# Side-chain swaps in a minibinder for a rhodanese domain-containing protein

The target is a rhodanese domain-containing protein from Spirosomataceae.

Target sequence: MKEEITEIELSELEEFLKDPEAALVDVRESWEFRDFNIGGINVPAHLLNEHIHILEGYKKLVIACSNGTRSSILARVFKKKLPEAAIYHLSEGVF

Starting binder: SNLLKIKRLPLDNPKEVVFELVDGKGNANYIQITFGARPPTVYLYIEEQEKLHEFKVSKKNAEEVLRIVEENDGKITIEELYRIIEELAKQ

None of these binders has been made or tested, so every structure and binding effect is a computed prediction.

## Trial 1: Y to W at position 45

Does this swap in the binder's fourth strand leave binding intact?

Prediction: Yes, and it improves it. W45 keeps the tyrosine's contacts with target L74 and V77 and also reaches L48, so the larger ring probably covers this hydrophobic patch better. Binder Y43 gains contact with target I73, and binder E47 forms a salt bridge with target K81. W45 carries forward.

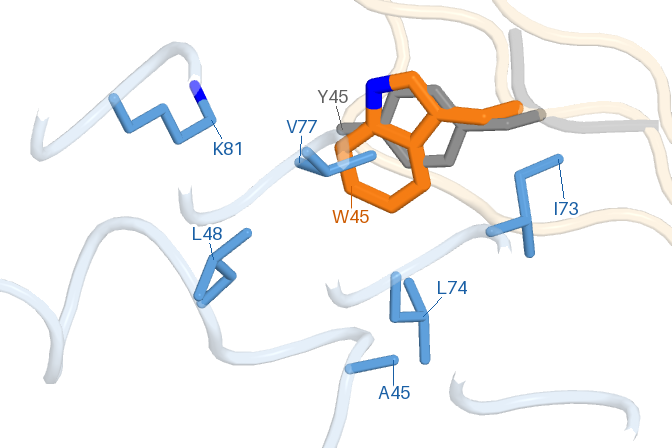
Y to W at position 45, with the old side chain gray, the new one orange and target residues, including L48, L74 and V77, blue. The close-ups each come from a single predicted structure, whose polar contacts are dashed; the text follows the consensus of the predictions, so the two can differ.

## Trial 2: A to L at position 28

After this third-strand swap, does the binder bind more or less avidly?

Prediction: Less avidly than the best design so far. Leucine rests against target K80 just as alanine does, while binder P10 and Y43 lose contacts with target R76 and I73, respectively. The added bulk may nudge the binder out of place.

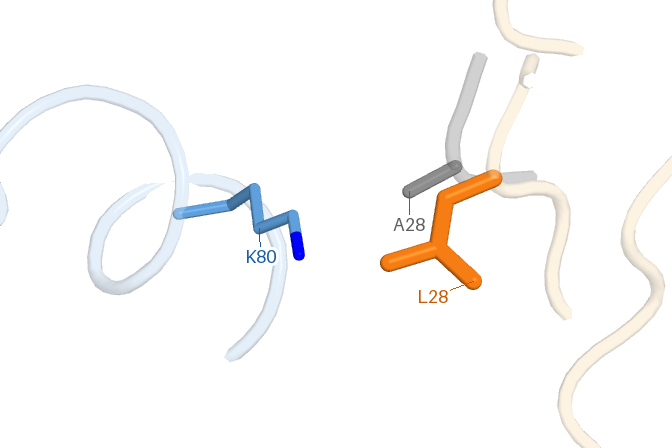
A to L at position 28, beside target K80.

## Trial 3: Y to N at position 30

What happens to affinity when asparagine enters the third strand here?

Prediction: Affinity falls sharply. Y30 lies against target I73, R76 and V77, whereas the variant cannot be placed reliably on the target. A short, polar side chain is probably a poor cover for this largely greasy surface.

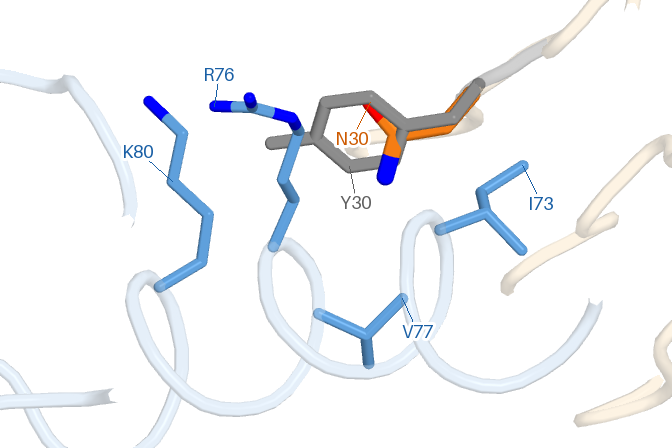
Y to N at position 30, with target I73, R76 and V77.

## Trial 4: D to F at position 12

If the binder carried this loop swap, would binding get stronger?

Prediction: No, it would weaken instead. D12 only grazes target E7, and with phenylalanine the binding arrangement becomes uncertain. A large aromatic ring may be ill suited to this acidic stretch of the target.

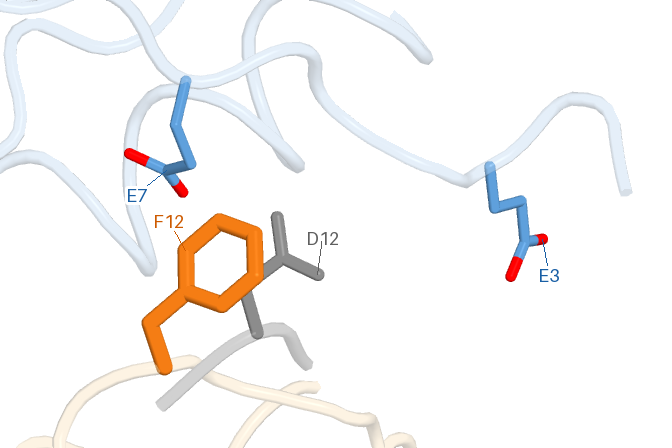
D to F at position 12, near target E3 and E7.

## Trial 5: Y to L at position 30

Does leucine at this third-strand site favor or disfavor binding?

Prediction: It does neither. L30 meets the same target residues as tyrosine, I73, R76 and V77, and binder E20 gains a salt bridge to target K80. Set beside asparagine, this suggests that hydrophobic bulk matters more than the ring itself. Y30 stays.

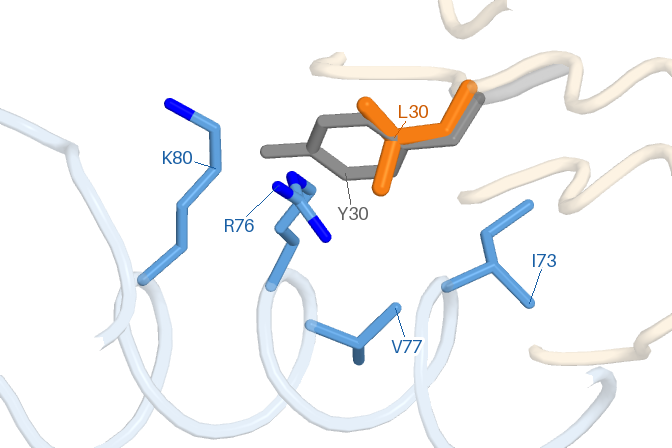
Y to L at position 30, with target I73, R76 and V77.

## Trial 6: Q to H at position 32

Does this third-strand swap leave binding intact?

Prediction: No, it impairs binding. Q32 hydrogen-bonds to the target backbone at T69 and I73 and leans on I73. The histidine variant has no dependable placement, perhaps because a rigid ring cannot reproduce the geometry of glutamine's amide.

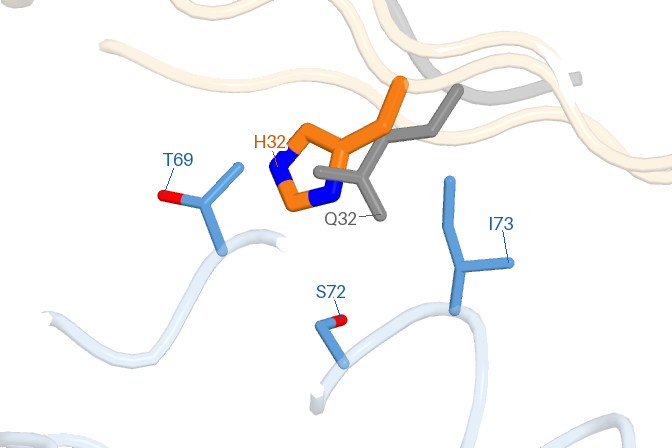
Q to H at position 32, with target T69, S72 and I73.

## Trial 7: E to R at position 16

After this charge reversal in the second strand, does the binder hold on more or less avidly?

Prediction: More avidly, it seems. Glutamate merely brushes target T69 and S72, while arginine settles against both, and binder P10 picks up target E3. Either the new packing or the removal of glutamate could be responsible. R16 carries forward.

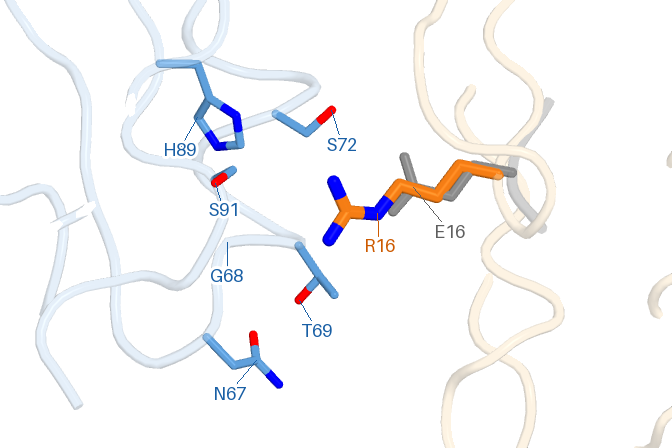
E to R at position 16, near target N67, T69 and S72.

## Trial 8: Q to S at position 32

What happens to affinity when this third-strand side chain is shortened to serine?

Prediction: Affinity falls steeply. Serine still touches target I73 but makes none of glutamine's hydrogen bonds to S72 or the T69 and I73 backbone, probably for lack of reach. Binder Y43 also loses its hydrogen bond to target T69. New bonds from binder N13 and R16 to target E92 and N67 apparently cannot compensate.

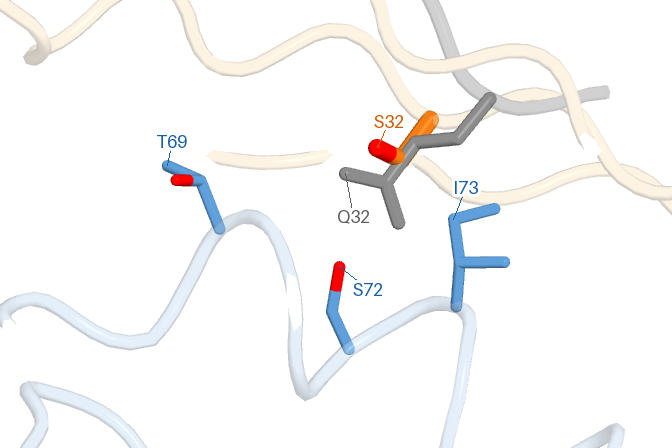
Q to S at position 32, with target T69, S72 and I73.

## Trial 9: R to S at position 16

If the second strand carried serine here, would binding get stronger?

Prediction: No, it would stay about the same. Serine gives up arginine's packing against target T69 and S72 and finds no lasting partner. The earlier gain may therefore owe more to removing glutamate than to adding arginine. R16 stays.

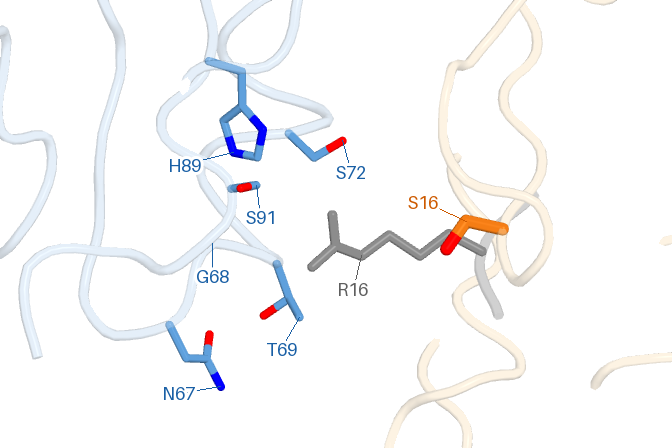
R to S at position 16, near target N67, T69 and S72.

## Trial 10: P to K at position 10

Does this loop swap favor or disfavor binding?

Prediction: Neither. Proline touches target E3 and E4, and its backbone hydrogen-bonds to target R76. Lysine retains only the E4 contact, though its positive charge near these acidic residues may offset the losses. P10 stays.

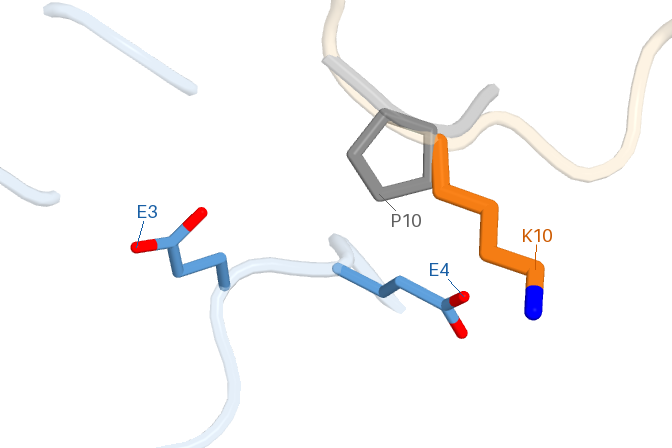
P to K at position 10, beside target E3 and E4.

## Trial 11: L to Y at position 9

Does tyrosine at this loop position leave binding intact?

Prediction: No, binding suffers. L9 nestles against target R76, but tyrosine makes no consistent contact, and neighboring binder P10 loses its hold on target E3 and R76. The larger ring may unsettle the loop.

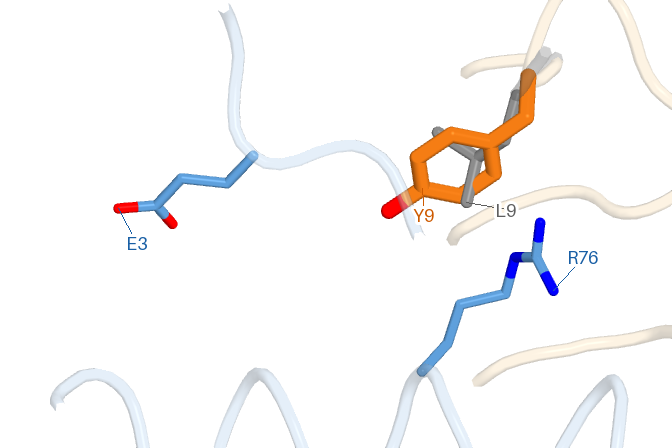
L to Y at position 9, near target E3 and R76.

## Trial 12: V to L at position 18

After this second-strand swap, is binding more or less avid?

Prediction: More avid, it appears. Valine scarcely reaches target R76, while leucine, one carbon longer, packs against it, plausibly using the arginine's nonpolar stem. Binder R16 and G26 gain hydrogen bonds to target N67 and K80, although binder P10 and Q32 each lose one. L18 joins W45 and R16 in the best design so far.

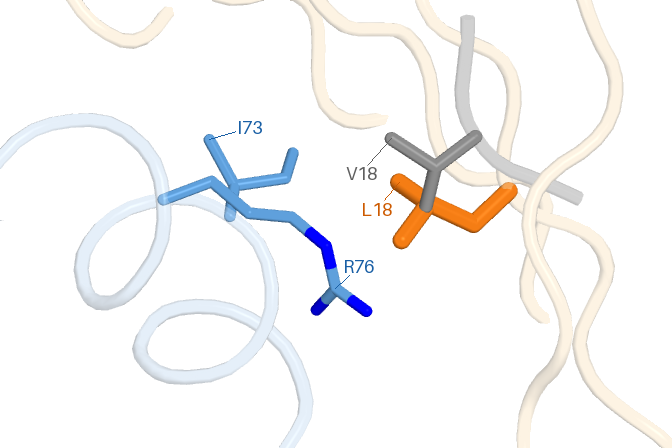
V to L at position 18, with target I73 and R76.

## Trial 13: T to D at position 34

What happens to affinity when this swap is introduced into the third strand?

Prediction: Affinity holds steady. Threonine sits against target T69 and aspartate only skims it, suggesting that this contact contributes little. The swap is not adopted in this trial.

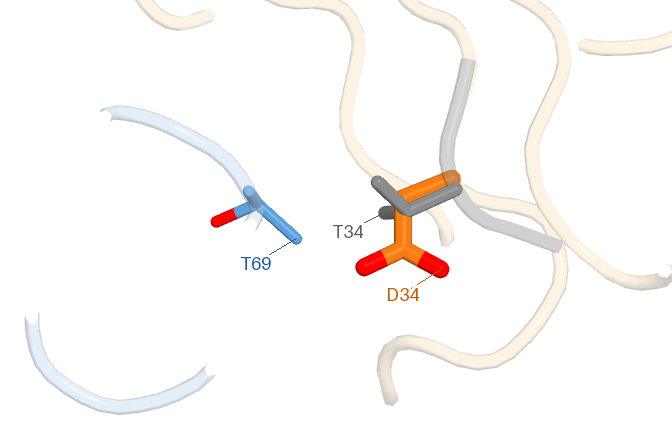
T to D at position 34, beside target T69.

## Trial 14: Q to A at position 32

If the third strand carried alanine here, would binding get stronger?

Prediction: No, it would weaken greatly. Q32 packs against target T69 and I73 and hydrogen-bonds to S72 and the T69 backbone. A methyl group cannot make those bonds, and the variant's position on the target is unclear. Together with histidine and serine, this points to a need for both glutamine's length and its amide.

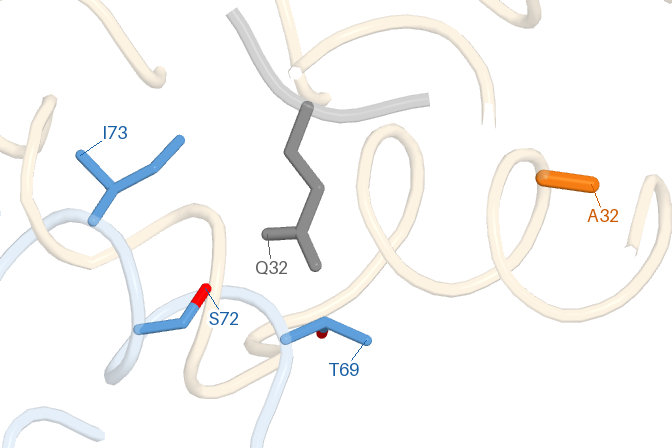
Q to A at position 32, laid onto the earlier design's pose, with target T69, S72 and I73.

## Trial 15: R to L at position 16, N to Q at position 27, Y to E at position 43

Do these swaps, in the second, third and fourth strands, together favor or disfavor binding?

Prediction: They strongly disfavor it. L16 loses arginine's contacts with target N67 and T69, and Q27 loses asparagine's faint touch on target K80. E43 keeps tyrosine's hydrogen bond and packing with target T69 but no longer lies against R70. Losing that ring is a plausible cost, but no single swap can be blamed.

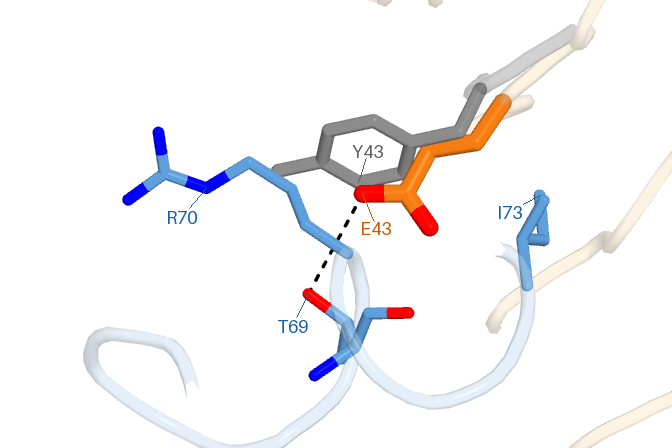
Y to E at position 43, with target T69, R70 and I73.

## Trial 16: D to P at position 12, A to E at position 28, T to D at position 34

Do this loop swap and two third-strand swaps leave binding intact?

Prediction: Yes, and together they improve it. P12 and E28 pack against target E7 and K80, respectively, where their predecessors made only glancing contact. D34, like threonine, touches target T69. Binder N13 gains a hydrogen bond and R16 a salt bridge to target E92, while packing on target V77 and N49 thins.

Removing an acid near target E7 and adding one near K80 may improve the charge match, though neither swap is tested alone. All three are kept.

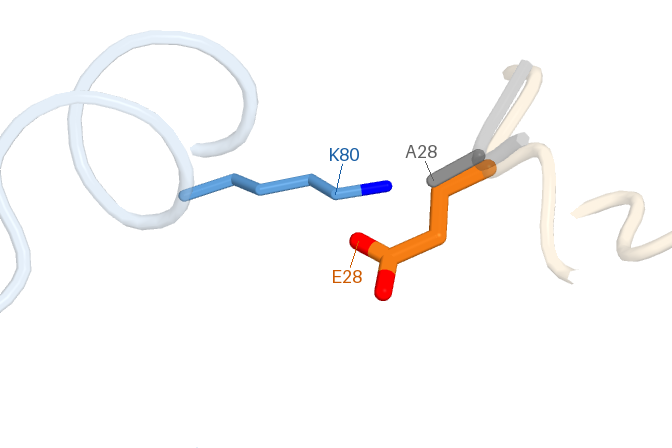
A to E at position 28, beside target K80.

## The best design overall

The design from trial 16 ranks highest, with predicted binding far better than the start's. It carries P12, R16, L18, E28, D34 and W45.

Final binder: SNLLKIKRLPLPNPKRVLFELVDGKGNENYIQIDFGARPPTVYLWIEEQEKLHEFKVSKKNAEEVLRIVEENDGKITIEELYRIIEELAKQ

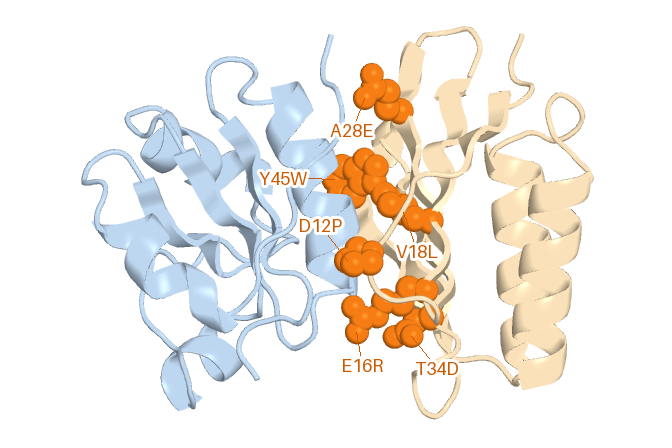
The whole final complex, with the target pale blue, the binder pale orange and side chains that differ from the start as orange spheres.

## What this target wants from a binder

The predictions favor hydrophobic cover for the target's helical surface around I73, L74, R76 and V77. On the binder, that means tryptophan at 45, leucine at 9 and 18, and tyrosine or leucine at 30. Binder Y43 and L52 extend the cover to target R70, though neither is varied alone.

The key polar residue appears to be binder Q32, which hydrogen-bonds to target T69 and S72 and outperforms every replacement tried. Elsewhere, the favored design pairs opposite charges, placing binder R16 by target E92 and binder E28, E47 and E50 by target K80 and K81. Binder positions 10 and 34 tolerate the swaps tried, and 16 accepts serine.

In the binder, the predictions argue against replacing Q32, and against asparagine at 30, glutamate at 16, leucine at 28 and bulky aromatic rings at 9 or 12.